# Fitting an antibody to an acidic face of an Imm10 protein

How does an antibody grip a surface where acidic side chains lie among aromatic rings and exposed loop backbone? Polar groups give up water when they are buried and need new partners in return, while nonpolar patches call for a close fit. This site, on an Imm10 family immunity protein from Prosthecobacter sp., poses both problems.

Target sequence: MKSDFTVSCVSVDEIEDEKGIAVWLADADPVEVDYLTFQRALEPDEQSVRLGLNRVYAERNDQGFSGYGGIESVSLFRDHLEVHFNGKGSKFMGGLSTMKVSFELDAAAFQKLREGLAVCFDGLGKYHDGADF

The binder is an antibody Fv, made of the variable domains of a heavy chain (HC) and a light chain (LC).

Starting design: VH: EVQLVESGGGLVQPGGSLRLSCAASGFTISRHGIHWVRQAPGKGLEWVASIYQSSGSIYYADSVKGRFTISADTSKNTAYLQMNSLRAEDTAVYYCARIFLSRGRLLSRFFLYWGQGTLVTVSS VL: DIQMTQSPSSLSASVGDRVTITCRASQSIGNRLAWYQQKPGKAPKLLIYSASTLQSGVPSRFSGSRSGTDFTLTISSLQPEDFATYYCQQDFIASPVVTFGQGTKVEIK

Predicted structure:
């Protein structure tokens, strides 16, 4: 499996429980081959916090490449997303320290992705919107 | 259409070995985890092992660690469960199963797709 | 490890009855709970996932709910085809371990 891939579909889904958010970047809808998702509980209960389930969850392509709290930074550009994993994240991502997801998204889809990432990573200091520059 | 077909069950003596197969169709096992779940006669369901071929991640229940080995052959789209040092308590119907991916939810391991099961009997 | 305590272990009910089955997690699992139906000699069938979401093709008389660590499967009006054994199942994200409840056998009087 390659560390870099191209997507054409994005979605941002709200999850009622714990006011969750899921951001999906995928090669197709429905997903069949390549995807990256970030998910977060925005109003986690005390036990979720104690277990670390309030951190950003990330999964790429396979549930074997997944975990919580593995994101060092995420930078959004108009034509790609750069993801940097911390030591824990690199371990559950199969040794991958960085990842590039390329795309050609129309303005509406790009804005949806931009807003979804801002919410998902709000208050964490890990999200950088490079499209503002 | 997703299908899973188990085979290789049978009668074996304690201490013996048996290899189960899970032939998959309608999807590729390189992209989806394969899981083994067993059910002893008259008892509940017990998860046994999981393999995620793409990541190379393999997991076992404590009750089978060191005795069972899960593997996959992507060229045959088939997963295997090698069972060694079998005990009477390993007697069960063995199912292979696949998780479904549900967008819009926090991901978790829910088994939508199941095989019909293969019976393993460990008896002297 | 998370234990799932399912109750009752069995019950007898008549066609048309409202049936309630409870599953309690030993610690918080959020909505990471599924319900399965299993008939004799058959593989389990997924009924409900994410605590309350009905799987496609499952009759609307089935419903699931959550209150804290307590989860409930309800059959609003029991039908002859509903007698079976029902299992809850959780997954715990910090571990790959999947745990099932002990099962509830629903028998027709």
């Amino acid at each position: 499996m390659k560390s870099d891939f191209t997507v054409s579909c994005v979605s941002v889904d709200e999850i009622e429980d714990e006011k969750g958010i899921a951001v999906w970047l995928a090669d197709a809808d429905p997903v069949e081959v390549d995807y990256l998702t970030f998910q977060r509980a925005l109003e986690p209960d005390e036990q979720s916090v104690r277990l670390g389930l309030n951190r950003v969850y990330a999964e790429r392509n396979d549930q074997g490449f997944s975990g919580y709290g593995g994101i060092e930074s995420v930078s959004l550009f108009r034509d790609h997303l750069e993801v940097h994993f911390n030591g824990k994240g690199s371990k559950f991502m199969g040794g991958l320290s960085t990842m590039k997801v390329s795309f050609e998204l129309d303005a509406a889809a790009f804005q949806k992705l931009r807003e979804g990432l801002a919410v998902c990573f709000d208050g964490l200091g890990k999200y950088h919107d490079g499209a503002d520059f | 259409e997703v299908q899973l077909v188990e085979s290789g069950g049978g009668l074996v003596q304690p201490g013996g070995s048996l290899r189960l197969s899970c032939a998959a169709s309608g999807f590729t096992i390189s992209r989806h985890g394969i899981h083994w779940v067993r059910q002893a006669p008259g008892k509940g369901l017990e998860w046994v092992a999981s393999i995620y071929q793409s990541s190379g991640s393999i997991y076992y229940a404590d009750s089978v660690k060191g005795r069972f080995t899960i593997s996959a052959d992507t060229s045959k789209n088939t997963a295997y469960l090698q069972m060694n040092s079998l005990r009477a308590e390993d007697t069960a119907v063995y199912y292979c199963a696949r998780i479904f991916l549900s967008r819009g939810r926090l991901l978790s391991r829910f088994f939508l797709y199941w095989g019909q099961g293969t019976l393993v009997t460990v008896s002297s | 490890d998370i234990q799932m305590t399912q109750s009752p272990s069995s019950l007898s009910a008549s066609v048309g009855d409202r049936v309630t089955i409870t599953c309690r997690a030993s610690q918080s699992i959020g909505n990471r709970l599924a319900w399965y139906q299993q008939k004799p000699g058959k593989a389990p069938k997924l009924l409900i996932y994410s605590a309350s979401t009905l799987q496609s093709g499952v009759p609307s008389r089935f419903s699931g709910s959550r209150s804290g660590t307590d989860f409930t499967l309800t059959i609003s009006s029991l039908q002859p085809e509903d007698f079976a054994t029902y299992y809850c199942q959780q997954d715990f994200i910090a571990s790959p371990v999947v745990t099932f409840g002990q099962g509830t056998k629903v028998e027709i009087k």

All structures and binding effects here are model predictions, so experiments might show something different.

Binder residues carry HC or LC, and residues without a prefix belong to the target. Numbering runs sequentially along each chain and follows no antibody scheme. Each variant is compared with the template, meaning the best design so far.

## 1. HC p.Ser55Ala, p.Ser57Lys and p.Arg105Lys

Are HC p.Ser55Ala, p.Ser57Lys and p.Arg105Lys together likely to make the binder stickier toward the target? Yes, it is predicted to be stickier, and this variant becomes the template.

In CDR-H2, HC Ala55 rests against Gly64 and Phe65, as the serine did. HC Ser57 only grazes Gly64, whereas the longer lysine lies against it and hydrogen-bonds to its backbone. In CDR-H3, HC 105 trades faint contact with Ile15 and Gln39 for faint contact with Asp13 and Trp24. The pose also shifts: HC Arg31 gains a salt bridge to Glu32, and HC Arg103 loses its hydrogen bond to Ser11. No single swap can take the credit.

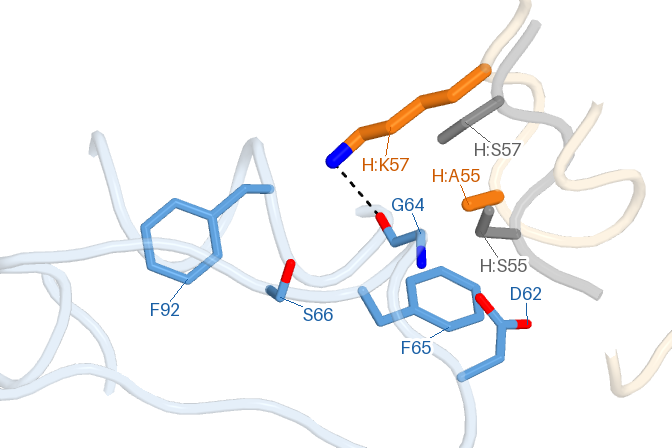
HC p.Ser55Ala and p.Ser57Lys near target Gly64, Phe65 and Ser66, with old side chains in gray, new ones in orange and target residues in blue. In every panel, a dashed line is a polar contact in that particular model; the text counts only contacts that most of the models share.

## 2. HC p.His32Tyr

Does the HC p.His32Tyr variant bind less or more avidly than the template? Far less avidly, by prediction, so the swap is dropped.

HC His32, in CDR-H1, has no consistent target contact, yet the tyrosine variant cannot be placed reliably on the target. The larger ring may disturb the loop, but the contacts do not explain the loss.

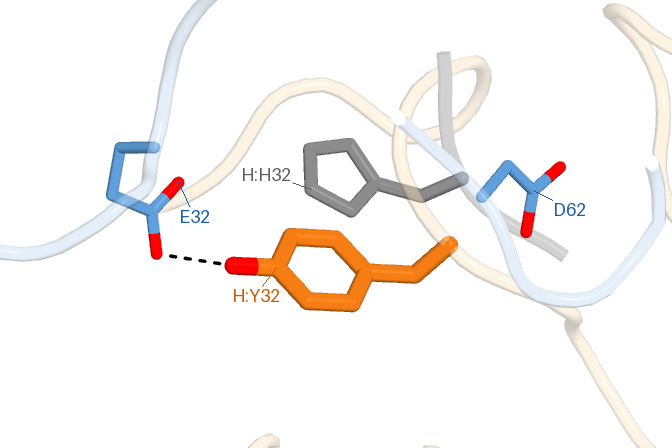
HC p.His32Tyr with target Glu32 and Asp62.

## 3. HC p.Ser54Pro

What is the net effect on binding when the template takes HC p.Ser54Pro? A large net loss is predicted, and the template stands.

HC Ser54 sits against Phe65, and with proline the binding arrangement becomes uncertain. Proline restricts backbone angles and removes the amide hydrogen, which plausibly distorts this part of CDR-H2.

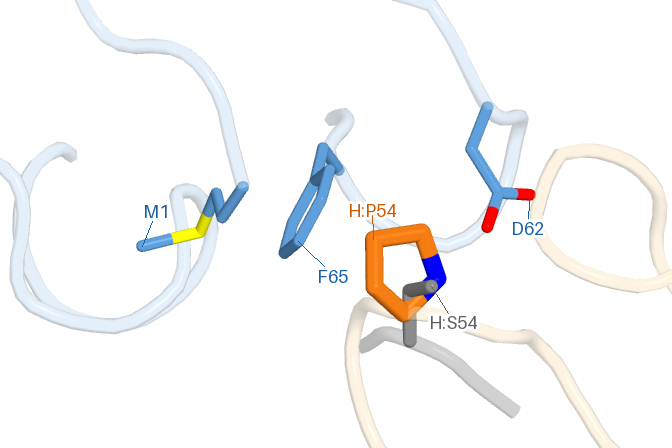
HC p.Ser54Pro with target Asp62 and Phe65.

## 4. HC p.Arg109Gly

Does HC p.Arg109Gly strengthen binding? No, modelled binding gets weaker, so arginine stays.

HC Arg109, in CDR-H3, leans on Gln63, while the glycine variant finds no dependable placement. Losing the side chain may cost that contact, loosen the loop or reduce attraction to the acidic surface.

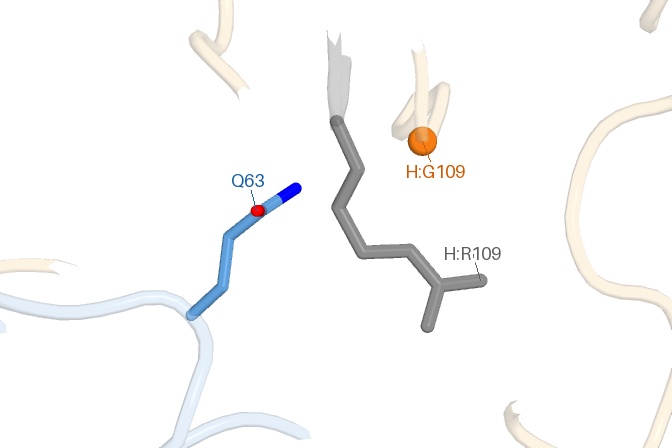
HC p.Arg109Gly with target Gln63.

## 5. LC p.Ile93Pro

Does the LC p.Ile93Pro variant bind less well than the template? No, it is predicted to bind better, and the swap is carried forward.

In CDR-L3, LC Ile93 contacts Tyr57, whereas proline settles against Tyr68. Elsewhere, the backbone of HC Lys105 gains a hydrogen bond to Trp24. Proline rings often pack well against aromatic faces, and this one may also hold its loop in a useful shape.

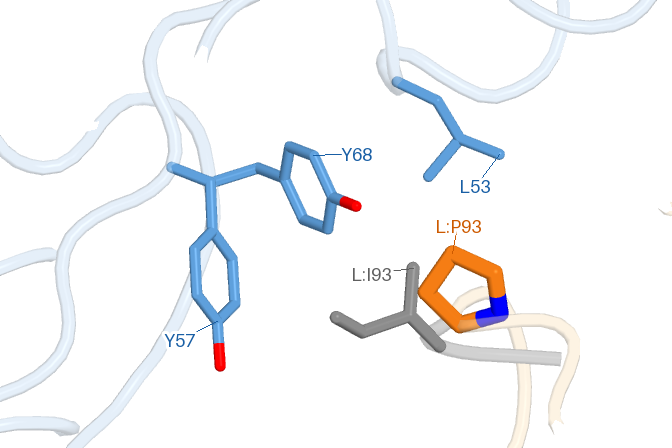
LC p.Ile93Pro with target Leu53, Tyr57 and Tyr68.

## 6. HC p.Ser102Thr

Does HC p.Ser102Thr improve complementarity at the interface? No, computed binding is about unchanged, and the template keeps serine.

HC Ser102, in CDR-H3, makes no lasting contact, and threonine merely brushes Trp24. The added methyl group seems to bury too little surface to matter.

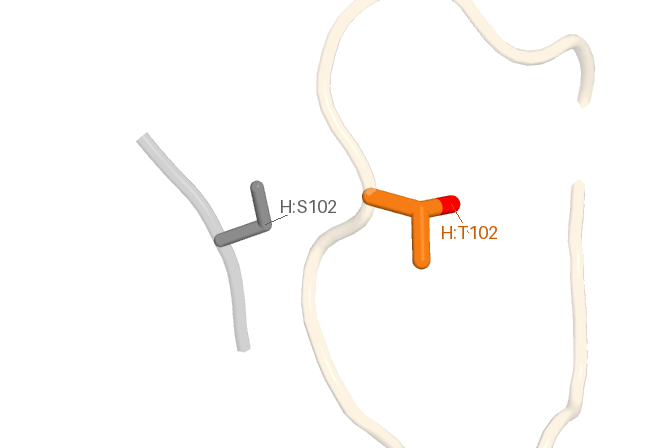
HC p.Ser102Thr, with the old binder laid onto the new pose and no target residue close enough to draw.

## 7. HC p.Arg31Ser

Is HC p.Arg31Ser likely to make the binder stickier? No, it is expected to be far less sticky, and the swap is discarded.

From CDR-H1, HC Arg31 forms salt bridges with Glu32 and Asp34 and hydrogen-bonds to the backbone of Val33. Serine only skims Asn61 and Asp62, and the backbone bond from HC Thr28 to Glu32 disappears too. HC Arg103 changes partners and gains a salt bridge to Asp29, but this apparently cannot replace a long cation on the acidic loop.

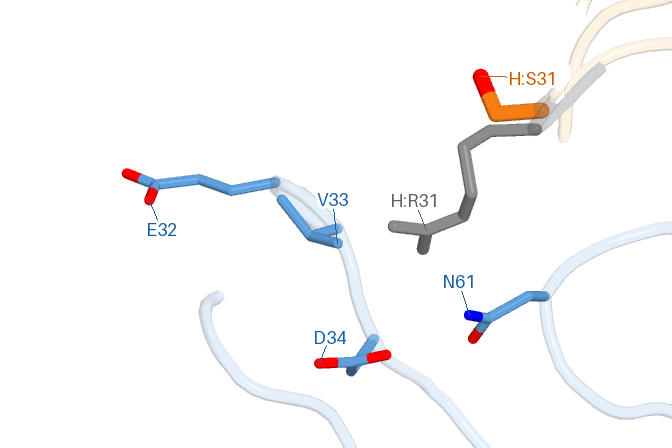
HC p.Arg31Ser with target Glu32, Val33, Asp34 and Asn61.

## 8. HC p.Arg103Asn

Would you expect the HC p.Arg103Asn variant to bind less or more avidly? Much less avidly, in the prediction, so the template is unchanged.

HC Arg103, in CDR-H3, lies against Ala26 and Val33 and hydrogen-bonds to the backbone of Asp27 and Asp29. With asparagine, no well-defined complex emerges. A short, neutral amide probably lacks the reach or charge that suits this acidic region.

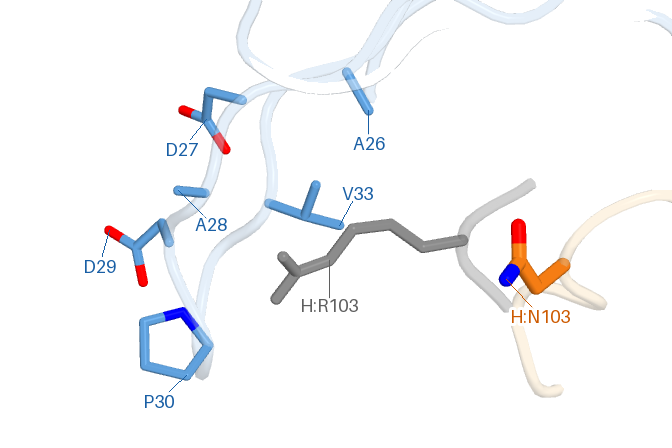
HC p.Arg103Asn, laid onto the earlier design's pose, with target Ala26, Asp27, Asp29 and Val33.

## 9. HC p.Arg103Lys

What is the net effect of altering the template with HC p.Arg103Lys? Essentially none is predicted, so arginine is retained.

Lysine gives up the arginine's contacts and rests on Trp24. HC Lys105 loses its backbone bond to Trp24, while LC Asn31 gains contact with Asp17 and LC Phe92 with Gln47. Set beside asparagine, this suggests that a long, positive side chain matters more here than any particular hydrogen bond.

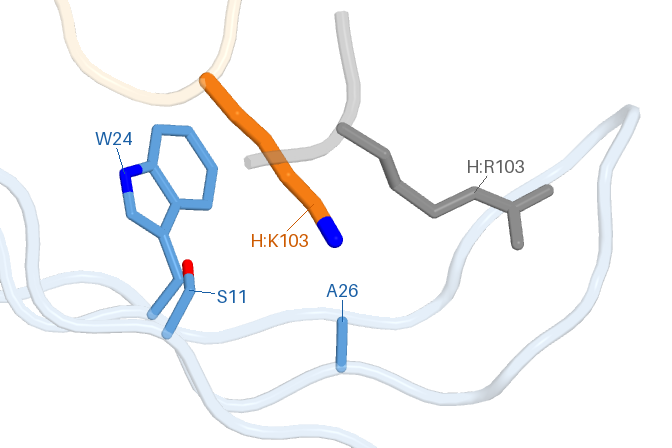
HC p.Arg103Lys with target Ser11, Trp24 and Ala26, the old binder laid onto the new pose.

## 10. LC p.Pro93Leu

Does LC p.Pro93Leu strengthen the binder's hold? No, predicted binding weakens, and proline remains.

Leucine makes only glancing contact with Tyr68, where proline fits closely, and the backbone bond from HC Lys105 to Trp24 is lost. Both leucine and isoleucine trail proline, so ring shape or rigidity seems to count for more than hydrophobic bulk.

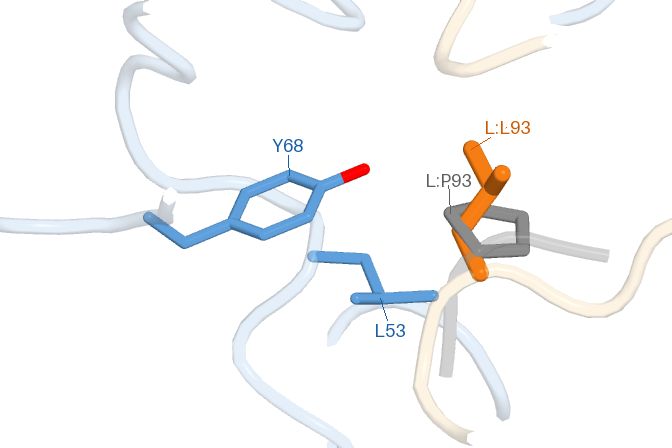
LC p.Pro93Leu with target Leu53 and Tyr68.

## 11. HC p.Leu107Val

Does the HC p.Leu107Val variant bind less well than the template? No, it is modelled to bind better and becomes the new template.

HC Leu107, in CDR-H3, contacts Trp24 and Glu59 on the target's strands. Valine keeps these, adds Gln39 and Tyr57, and hydrogen-bonds to Gln39 through its backbone. New backbone bonds also join HC Lys105 to Gln39 and LC Asn31 to Asp17, although HC Arg31 loses its salt bridge to Glu32. The shorter, β-branched side chain may let the loop sit closer to the strands.

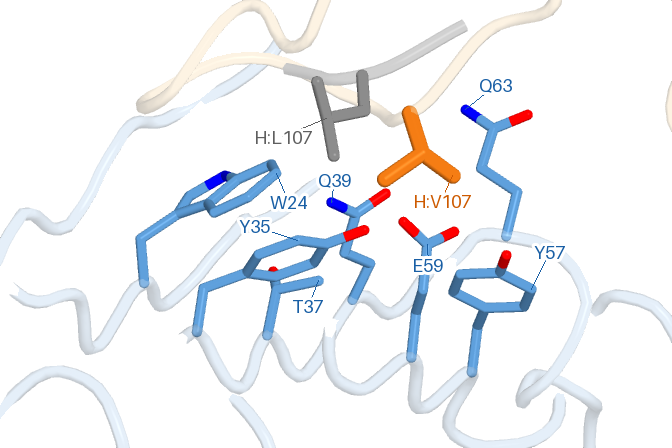
HC p.Leu107Val with target Trp24, Gln39, Tyr57 and Glu59.

## 12. HC p.Gly104Pro

Does HC p.Gly104Pro improve complementarity with the target? No, computed binding worsens, so glycine is kept.

HC Gly104 lightly touches Ser11, Asp13 and Trp24. Proline presses against Asp13, but its CDR-H3 neighbours lose contacts: HC Leu101 with Val33, HC Val107 its packing against Gln39, and HC Lys105 its backbone bond to Trp24. The loop may need glycine's flexibility or small size.

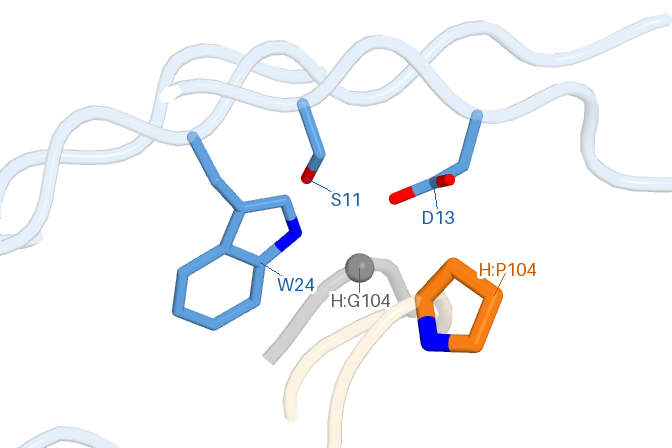
HC p.Gly104Pro with target Ser11, Asp13 and Trp24.

## 13. LC p.Asn31Ser

Is LC p.Asn31Ser likely to give a stickier binder? Yes, the prediction is for a stickier one, and the swap joins the template.

In CDR-L1, LC Asn31 lies against Asp17 and bonds to it through the backbone. Serine keeps that bond and replaces the packing with a side-chain hydrogen bond. A hydroxyl is a good donor to a carboxylate, which may explain the gain. Distant changes could contribute too: HC Arg31 recovers its salt bridge to Glu32, and HC Lys57 reaches the backbone of Ser66, though CDR-H3 sheds some packing.

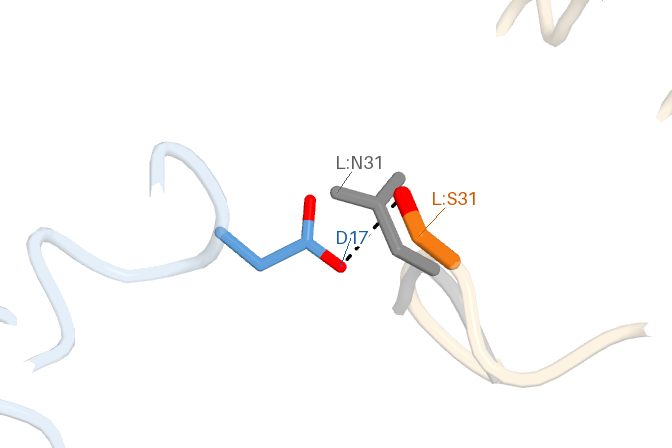
LC p.Asn31Ser with target Asp17.

## 14. HC p.Lys105Tyr

Does the HC p.Lys105Tyr variant hold the target less or more avidly? Less avidly, according to the model, and the template stands.

HC Lys105 hydrogen-bonds through its backbone to Trp24 and Gln39. Tyrosine loses these bonds and only grazes Asp13, Ile15, Trp24 and Gln39, while HC Lys57 lets go of Ser66. The ring may displace the main chain, and the lost positive charge may also matter.

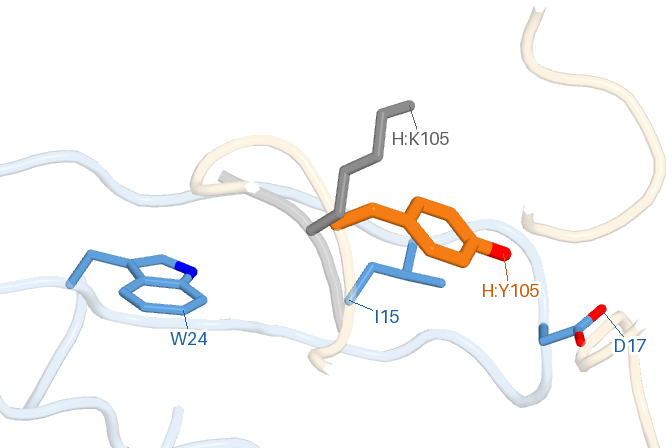
HC p.Lys105Tyr with target Ile15, Asp17 and Trp24.

## 15. HC p.Lys105Trp

What net effect does HC p.Lys105Trp have on binding? A net loss is predicted, so lysine stays.

Tryptophan finds new packing against Ile15, Gly20 and Arg40. However, the backbone bonds to Trp24 and Gln39 vanish, as does the one from HC Val107 to Gln39. Aromatic contact appears to be a poor trade for a well-seated main chain.

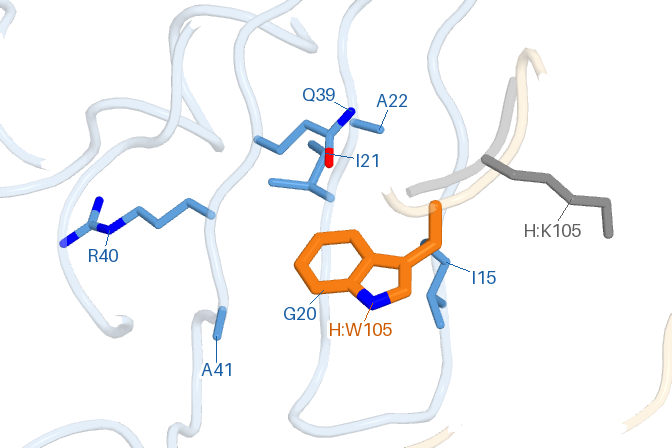
HC p.Lys105Trp with target Ile15, Gly20, Gln39 and Arg40.

## 16. HC p.Tyr52Gly

Does HC p.Tyr52Gly strengthen binding to the target? No, modelled binding gets far weaker, and tyrosine is kept.

HC Tyr52, in CDR-H2, covers Gln63 and Gly64, and without its ring the binder's position is unresolved. A flat aromatic face probably suits the backbone that the target's glycine leaves exposed.

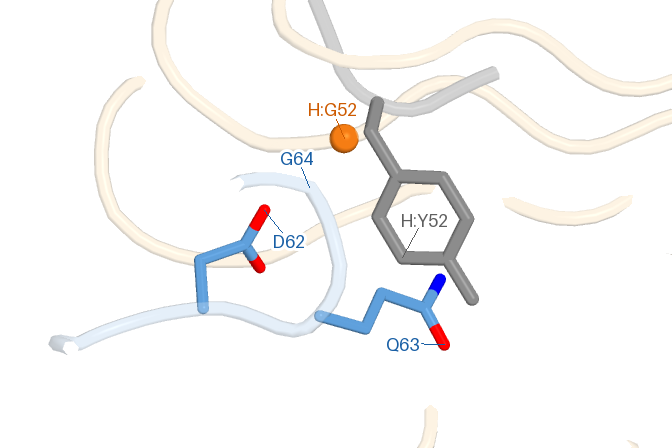
HC p.Tyr52Gly with target Asp62, Gln63 and Gly64.

## The resulting design

The best design carries HC p.Ser55Ala, p.Ser57Lys, p.Arg105Lys and p.Leu107Val, together with LC p.Asn31Ser and p.Ile93Pro. It is predicted to bind far better than the starting design, and its interface is modelled with confidence.

Final design: VH: EVQLVESGGGLVQPGGSLRLSCAASGFTISRHGIHWVRQAPGKGLEWVASIYQSAGKIYYADSVKGRFTISADTSKNTAYLQMNSLRAEDTAVYYCARIFLSRGKLVSRFFLYWGQGTLVTVSS VL: DIQMTQSPSSLSASVGDRVTITCRASQSIGSRLAWYQQKPGKAPKLLIYSASTLQSGVPSRFSGSRSGTDFTLTISSLQPEDFATYYCQQDFPASPVVTFGQGTKVEIK

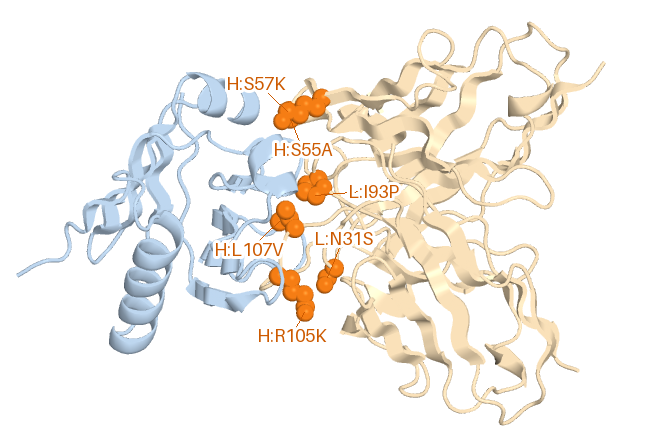
The whole final complex, with the target in pale blue, the binder in pale orange and side chains that differ from the start as orange spheres.

## What this target wants from a binder

Around the acidic loops, the predictions favor long cations and hydrogen-bond donors. HC Arg31 pairs with Glu32 and Asp34, while LC Ser31 and the framework residue LC Arg66 engage Asp17. Arginine and lysine do about equally well at HC 103, although that position has no steady contact in the final complex.

Across the strands, they favor a closely seated CDR-H3. That means glycine at HC 104, lysine at HC 105 and compact valine at HC 107, with backbone bonds to Trp24 and Gln39.

Along the stretch from Gln63 to Ser66, they favor keeping aromatic HC Tyr52, small HC Ser54 and long HC Arg109. HC Ala55 and HC Lys57 also sit here, but their separate worth is unknown. On the light chain, they favor the rigid ring of LC Pro93 against Leu53 and Tyr68.

The predictions argue against short, neutral residues at HC 31 and 103, glycine at HC 52 and 109, large aromatics at HC 105, tyrosine at HC 32, and proline at HC 54 and 104.